Editing a minibinder against E2/UBC family protein E

The surface this binder covers on E2/UBC family protein E, from Bacteroidota, has three parts. At one side, a strand runs into a loop that offers exposed backbone and small nonpolar side chains. In the middle lies a helical stretch bearing positively charged arginines. At the other side is a patch of aromatic and polar residues. The binder, a 64-residue minibinder, lies across all three with two helices and its N-terminal loop.

Target sequence: MAKSDFIDQLQALGYAVQEPATGFVAISYEIPVGKFAGQNVTMSFQVGDSFPMEPPPGPHFNPHLLPVTGGGGSHPFGAIHNSPLGTTWQYWSRPFAGHWNQTDRTVRSYLAHIRNLFATIP

Starting binder sequence: SFTAADFRQAIEDTKAFLRGLERFIRRNAGKDLPSSRKVRRSYKENLRQLEQRLAEQEALEAAA

Co-folded model of the target and the binder:
Amino acid sequence: MAKSDFIDQLQALGYAVQEPATGFVAISYEIPVGKFAGQNVTMSFQVGDSFPMEPPPGPHFNPHLLPVTGGGGSHPFGAIHNSPLGTTWQYWSRPFAGHWNQTDRTVRSYLAHIRNLFATIP
Amino acid sequence: SFTAADFRQAIEDTKAFLRGLERFIRRNAGKDLPSSRKVRRSYKENLRQLEQRLAEQEALEAAA
Repeated sequence: MAKSDFIDQLQALGYAVQEPATGFVAISYEIPVGKFAGQNVTMSFQVGDSFPMEPPPGPHFNPHLLPVTGGGGSHPFGAIHNSPLGTTWQYWSRPFAGHWNQTDRTVRSYLAHIRNLFATIP
Repeated sequence: SFTAADFRQAIEDTKAFLRGLERFIRRNAGKDLPSSRKVRRSYKENLRQLEQRLAEQEALEAAA
């Protein structure tokens, strides 16, 4: 239901979708802006039953793009964690929930949030 | 690799978010909305970067 809706929307945007673990969906992703522009990564999302009422809590990337920082986001680009997907993955805890309701609550809008994260990496 | 059309779509998606956020800020005029203003600034910067990438890609496609 929620996960299949997320997958359908990714597929409508032209992505081939992988499922690396229960509750996760993944795509091959070319970074469009910022200092990593042009790099290809695998990006994954944990999609819960609350989608589209809630967005995913944040993206996971393979390989690592930034140093793992642990904990909260108090330093320049914090909240980069080890991912449950494995040691080559990192999790960016960048919730969009505070502004999700100002969007149409689609995967396209969530990917705009992801692009914004890349645009603002110092 | 991205085409000029891909960057135009990304620009439109970013503008759509900004329109929704600007409506929210206007509806709440007189309230202190520091997190919303910070998000607005970040999306405007994202938009500037996308416009730069579009211009670069249009030049490449015109030269091909």

All structures and binding effects described here come from computation, not experiment. Each mutant is made from, and compared with, the working design, meaning the best design so far. Edits are always to the binder.

According to the structural model, F2W and Q9E together increase binding to the target. In the N-terminal loop, F2 rests against target E30, I31 and P32. The larger W2 lies against E30 and P32, reaches target R115, and hydrogen bonds with E30 through backbone atoms. On helix 1, E9 turns a simple contact with target R108 into a salt bridge. Hydrogen bonds from binder S1 to target E30, and from binder A10 and T14 to target R115, drop out. Either the broader ring or the complementary charge could account for the gain, and both edits enter the working design.

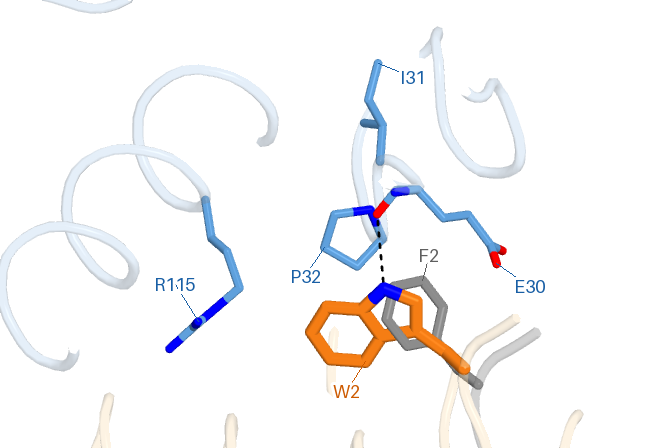
F2W beside target E30, I31, P32 and R115, with the old side chain gray, the new one orange and target residues blue. Here and below, any dashes link polar atoms that lie close in one sampled model; only those that persist from model to model count as bonds in the text.

In the Y43W mutant, predicted recognition of the target is better. On helix 2, Y43 touches target A112 and N116 and hydrogen bonds with N116 and the backbone of target H113. W43 gives up those bonds but spreads over target F96, A112, H113 and N116, while binder D13 gains a salt bridge to target R115. Covering this partly aromatic patch seems to be worth more than the tyrosine's hydrogen bonds. Y43W is carried forward.

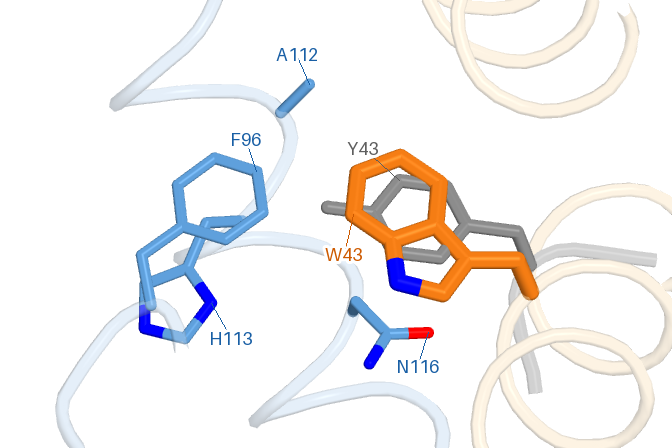
Y43W with target F96, A112, H113 and N116.

Should the binder carry Q49F, its affinity for the target is expected to fall sharply. Q49, on helix 2, lies against target V33 and A119 and hydrogen bonds to the backbones of target G34 and A119. Phenylalanine touches V33 and G34 but has no polar group to offer, so it probably leaves that backbone without a partner. Q49 stays.

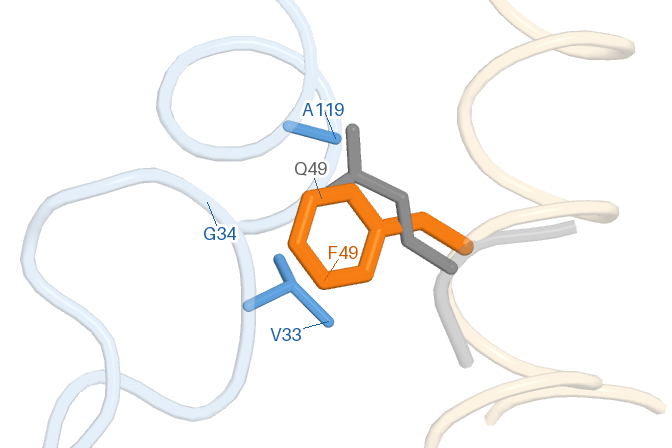
Q49F with target V33, G34 and A119.

Judged against the working design, the D13W mutant's modelled hold on the target is far looser. D13, on helix 1, forms salt bridges with target R108 and R115. Tryptophan loses them and leans on target D104 and R108. Charge and size change together here, so this mutant alone cannot tell us whether the lost bridges or the bulky ring does the harm. The edit is dropped.

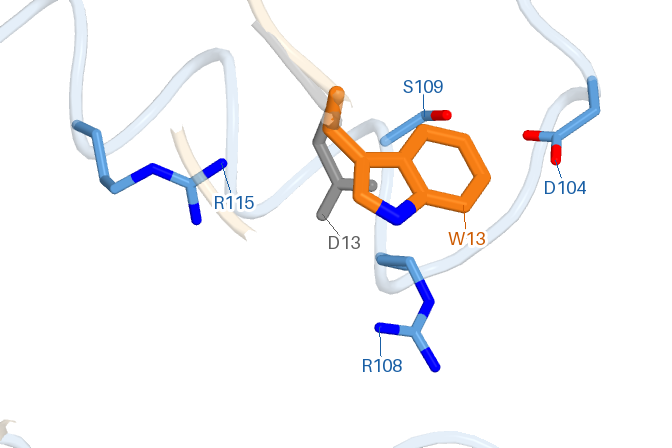
D13W with target D104, R108, S109 and R115.

Predicted affinity with N46D is severely compromised. N46, on helix 2, sits against target N116 and A119. Aspartate adds hydrogen bonds to N116 and a salt bridge to target R115, which looks attractive until you check the neighbors: binder W2, A10 and D13 all lose contact with R115, although binder T14 and L50 gain it. The new charge may draw the arginine out of a more favorable arrangement, or be costly to bury. The edit is not kept.

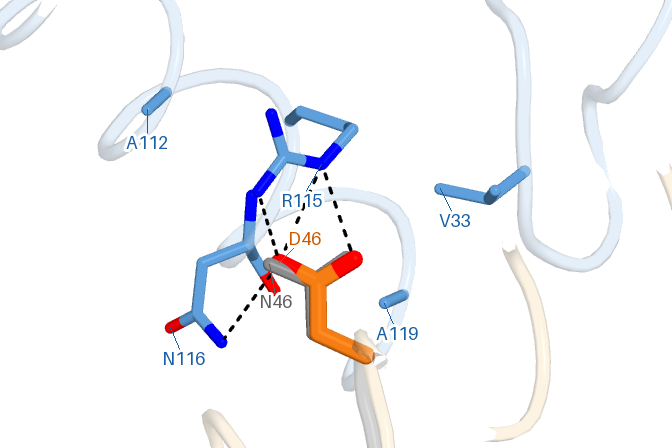
N46D with target V33, A112, R115, N116 and A119.

In the structural model, E45D leaves binding essentially unaffected. Either acid at this helix 2 position only grazes target A119, so shortening the side chain has little to disturb. The working design keeps E45.

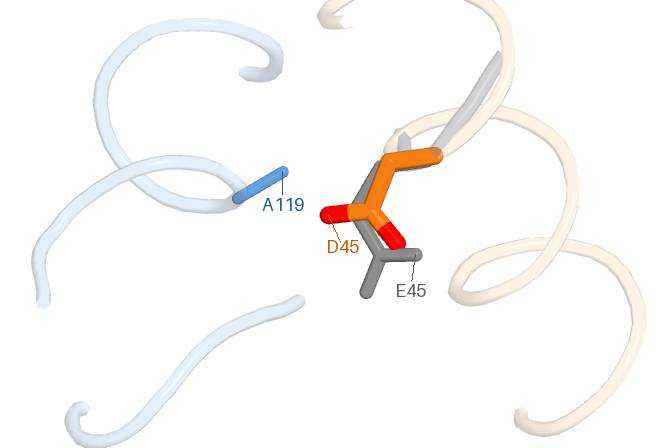
E45D with target A119.

In the S1A mutant, computed recognition of the target is about the same. In the working design, the backbone of S1 again hydrogen bonds to target E30, whereas alanine hardly meets that residue. A bond at the very end of a chain, where motion is usually easy, plausibly contributes little. S1 is retained.

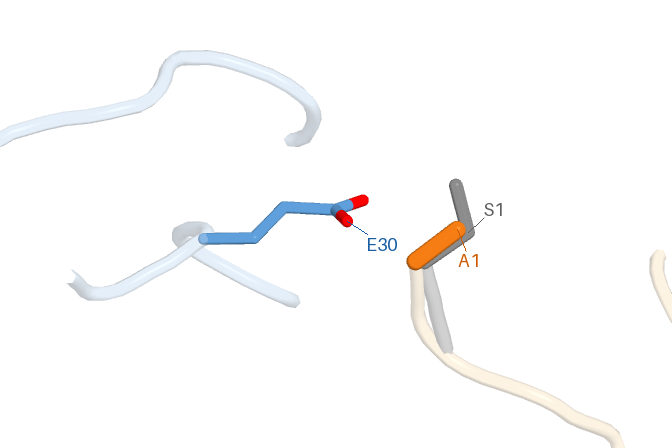
S1A with target E30.

If the binder carries F7Y, its affinity is predicted to fall. Both rings sit on helix 1 against target P32, but with tyrosine present, binder R53 loses its hydrogen bond to the P32 backbone. The added hydroxyl may be unwelcome beside this nonpolar residue, though the contacts do not establish the cause. F7 stays.

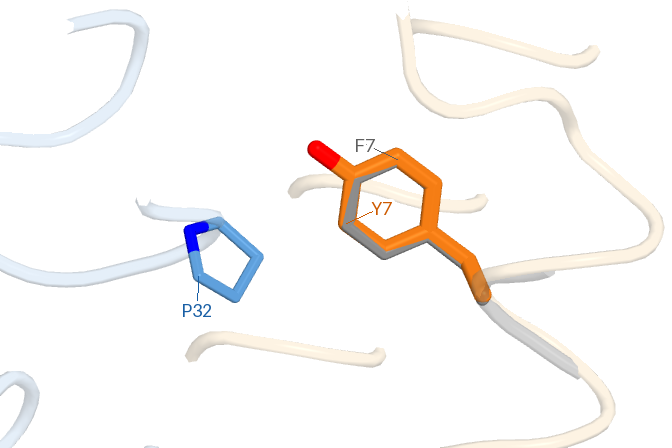
F7Y with target P32.

Compared with the working design, the S42H mutant's predicted hold is neither firmer nor looser. S42, on helix 2, hydrogen bonds to target N116, while histidine rests against target T120 instead. Either the new contact offsets the lost bond or neither matters much. The edit is not adopted.

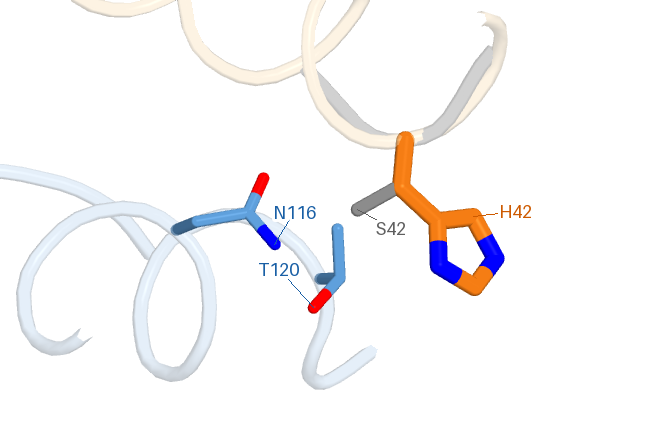
S42H with target N116 and T120.

For S42Q with R53F, expected affinity is badly compromised. Both positions are on helix 2. Q42 trades the bond to target N116 for contact with target T120, and F53 replaces the arginine's hydrogen bond to the target P32 backbone with contacts to target V33 and A37. Because histidine makes a similar trade at position 42 harmlessly, suspicion leans toward the ring at 53, but neither edit is tested alone. Both are dropped.

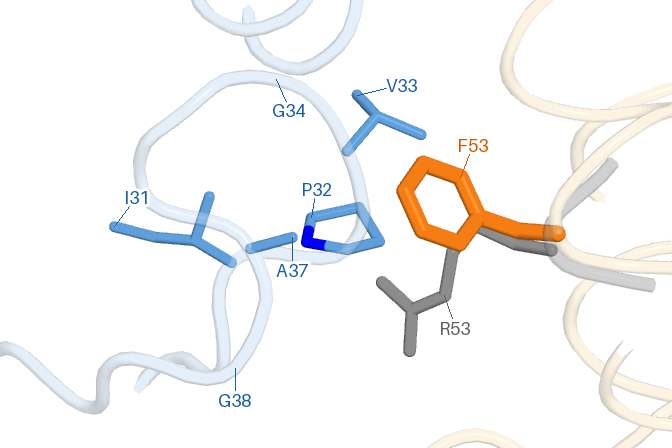
R53F with target I31, P32, V33, G34, A37 and G38.

The structural model indicates that W43L decreases binding. Where tryptophan spans target F96, A112, H113 and N116, leucine reaches only N116. Binder W2 and D13 also lose their contacts with target R115, and binder S42 its bond to target N116. Taken with the tyrosine result, this suggests that the site rewards a broad ring, and that being nonpolar is not enough. W43 remains.

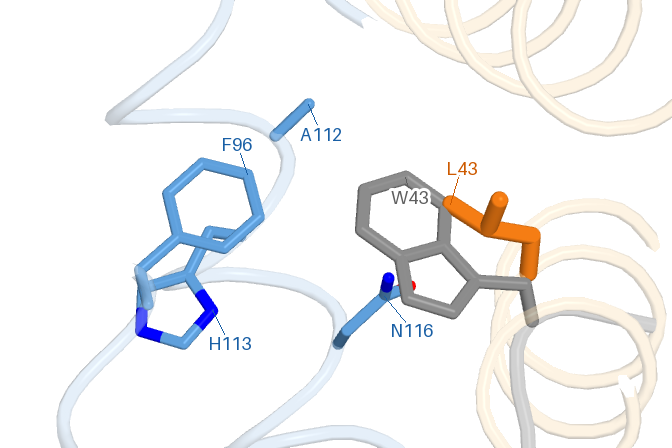
W43L with target F96, A112, H113 and N116.

In the R53I mutant, modelled recognition is essentially intact. Isoleucine gives up the hydrogen bond to the target P32 backbone and settles against target V33. Binder W2 also leaves target R115, and binder Q49 loses its bond to target G34. These interactions appear dispensable or replaceable, so loss of the P32 bond alone is a weak explanation for the F7Y and S42Q/R53F results. With no gain, R53 stays.

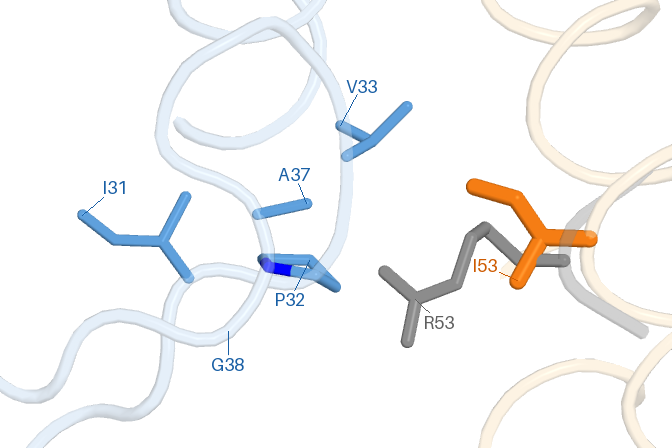
R53I with target I31, P32, V33, A37 and G38.

Should the binder carry both D13V and L50H, its predicted affinity falls steeply. In the working design, D13 pairs with target R108 and R115, and L50, on helix 2, touches target V33. The mutant cannot be placed reliably on the target, so there are no new contacts to interpret. Removing a charge and making a nonpolar contact more polar could each contribute. Neither edit is kept.

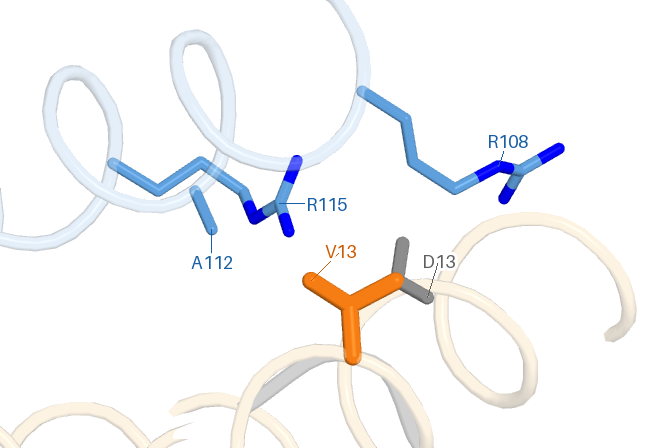
D13V with target R108, A112 and R115, the mutant overlaid on the working design's pose.

Set beside the working design, the A10Q mutant has about the same computed hold on the target. Alanine and glutamine at this helix 1 position both touch target R115, although binder W2 loses its contact with that arginine in the mutant. There seems to be room for a longer side chain but no reward for it. A10 stays.

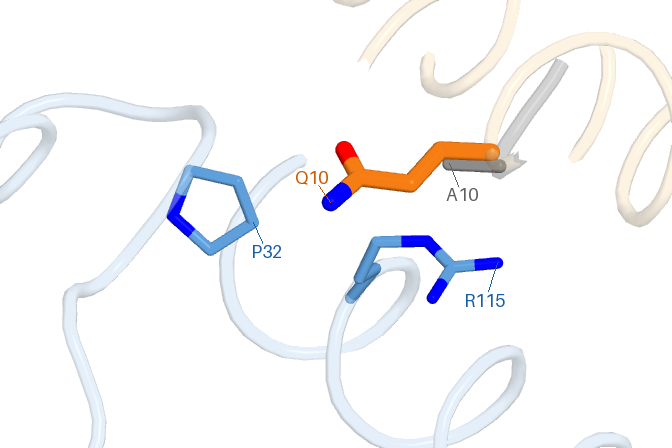
A10Q with target P32 and R115.

Predicted affinity with L50W and R53V is greatly compromised. L50 touches only target V33, whereas W50 also meets target P32 and R115. V53 exchanges the bond to the P32 backbone for contact with V33. Binder Q49 loses its contacts with target V33 and G34, and a hydrogen bond to target N116 passes from binder S42 to binder N46. Since the similar isoleucine is tolerated at 53, crowding by the tryptophan is a reasonable guess, though the pair cannot be separated. Both edits are discarded.

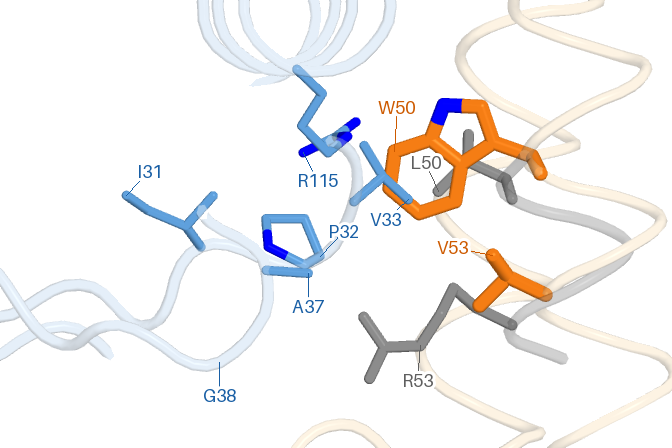
L50W and R53V with target I31, P32, V33, A37, G38 and R115.

According to the model, F17P leaves binding about where it is. F17, on helix 1, lies against target F96, H99 and T103, while proline touches target T103 and S109. Around target R115, binder A10, T14 and N46 gain contacts as binder W2 and D13 lose them. That rearrangement may compensate for the missing ring, but proline usually strains a helix, so treat this tolerance cautiously. F17 is retained.

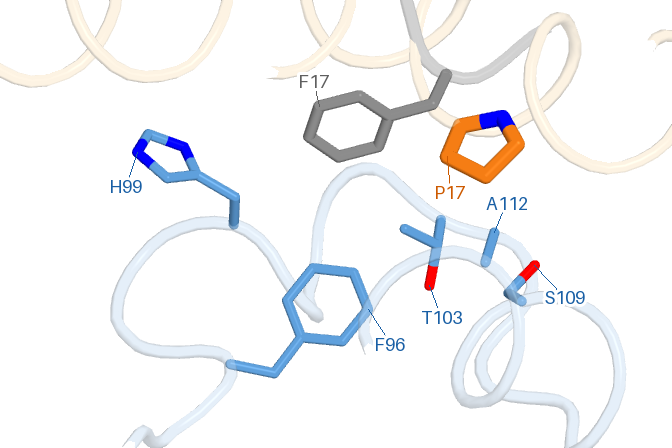
F17P with target F96, H99, T103, S109 and A112.

In the N46T mutant, recognition of the target is predicted to be better. Threonine keeps the contacts with target N116 and A119 and adds a hydrogen bond to N116, and the backbone of binder S42 gains one to the same residue. Aspartate also bonds to N116, but threonine does so without adding a charge or changing the partners of target R115, which may explain their opposite outcomes. N46T joins the working design.

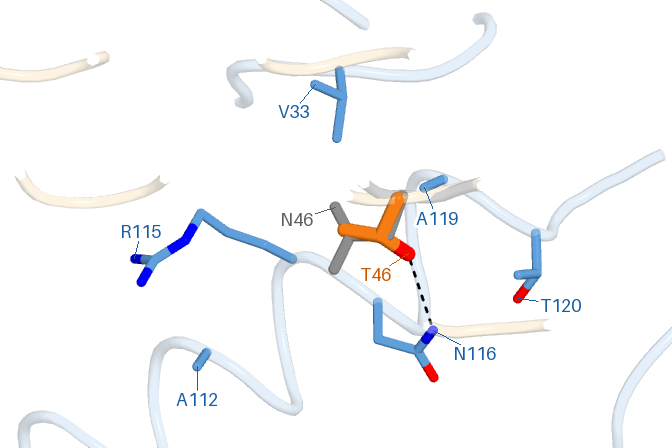
N46T with target V33, A112, R115, N116, A119 and T120.

If the binder now carries D13T, its affinity is expected to hold steady. Threonine stays against target R108 but forms no salt bridge with it or with target R115. Those bridges therefore seem less important than they look, at least with binder T46 present, and bulk becomes the likelier explanation for D13W. The working design keeps D13.

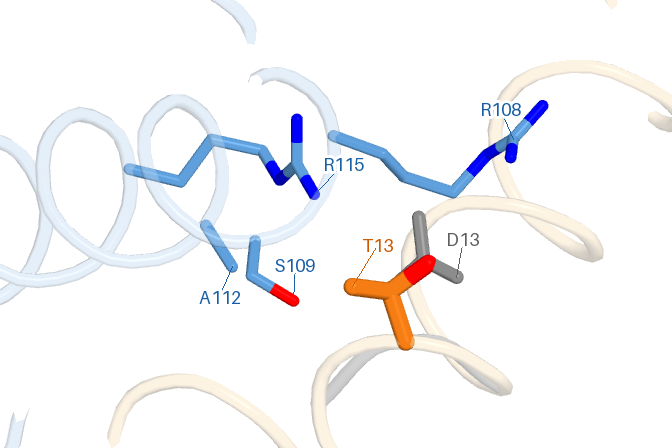
D13T with target R108, S109, A112 and R115.

Judged against the working design, the D13R mutant's modelled hold is about equally firm. Arginine loses the aspartate's salt bridges and brings a like charge close to target R108, yet it pairs with target D104 and lies along target R108 and S109. The new bridge may offset the repulsion, and a flexible chain may fit where a rigid tryptophan ring does not. D13 again stays.

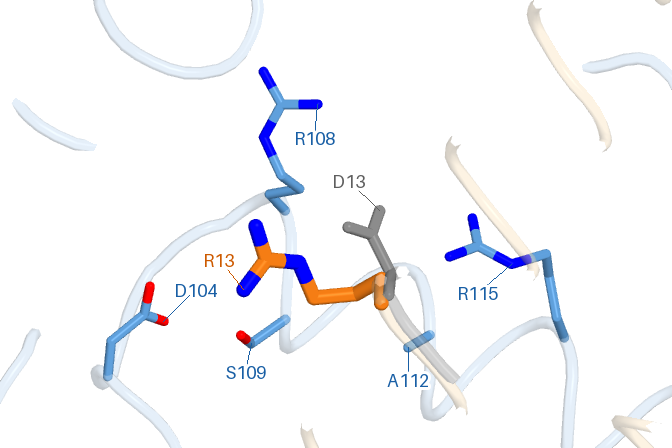
D13R with target D104, R108, S109, A112 and R115.

The best design overall carries F2W, Q9E, Y43W and N46T. It is predicted to bind far better than the starting design, and its interface is modelled with confidence.

Final binder sequence: SWTAADFREAIEDTKAFLRGLERFIRRNAGKDLPSSRKVRRSWKETLRQLEQRLAEQEALEAAA

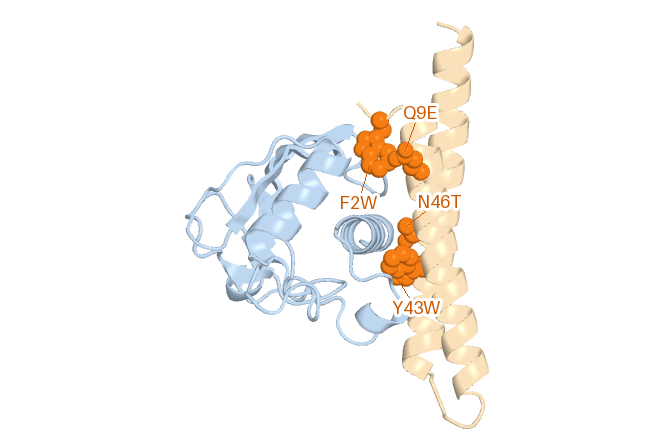
The whole final complex, with the target pale blue, the binder pale orange and the side chains that differ from the start as orange spheres.

On binder helix 2, the predictions favor tryptophan at 43 to cover target F96, A112, H113 and N116, a small neutral hydrogen-bonding threonine at 46 beside target N116, and glutamine at 49 to meet the target backbone at G34 and A119. Near the binder's N-terminus they favor tryptophan at 2, against target E30 and P32, together with glutamate at 9, opposite target R108, though these are supported only as a pair. At binder position 7, phenylalanine is preferred to tyrosine.

Binder positions 1, 10, 13, 17, 42, 45 and 53 each accept at least one substitution with little predicted change. The predictions disfavor a negative charge at binder position 46, a smaller side chain at 43, and bulky rings at 13 or 49. They also disfavor the paired edits that put a ring at 50 or 53, so leucine and arginine remain the safer choices there. Throughout, a new contact with this target is best judged together with what it does to the contacts around it.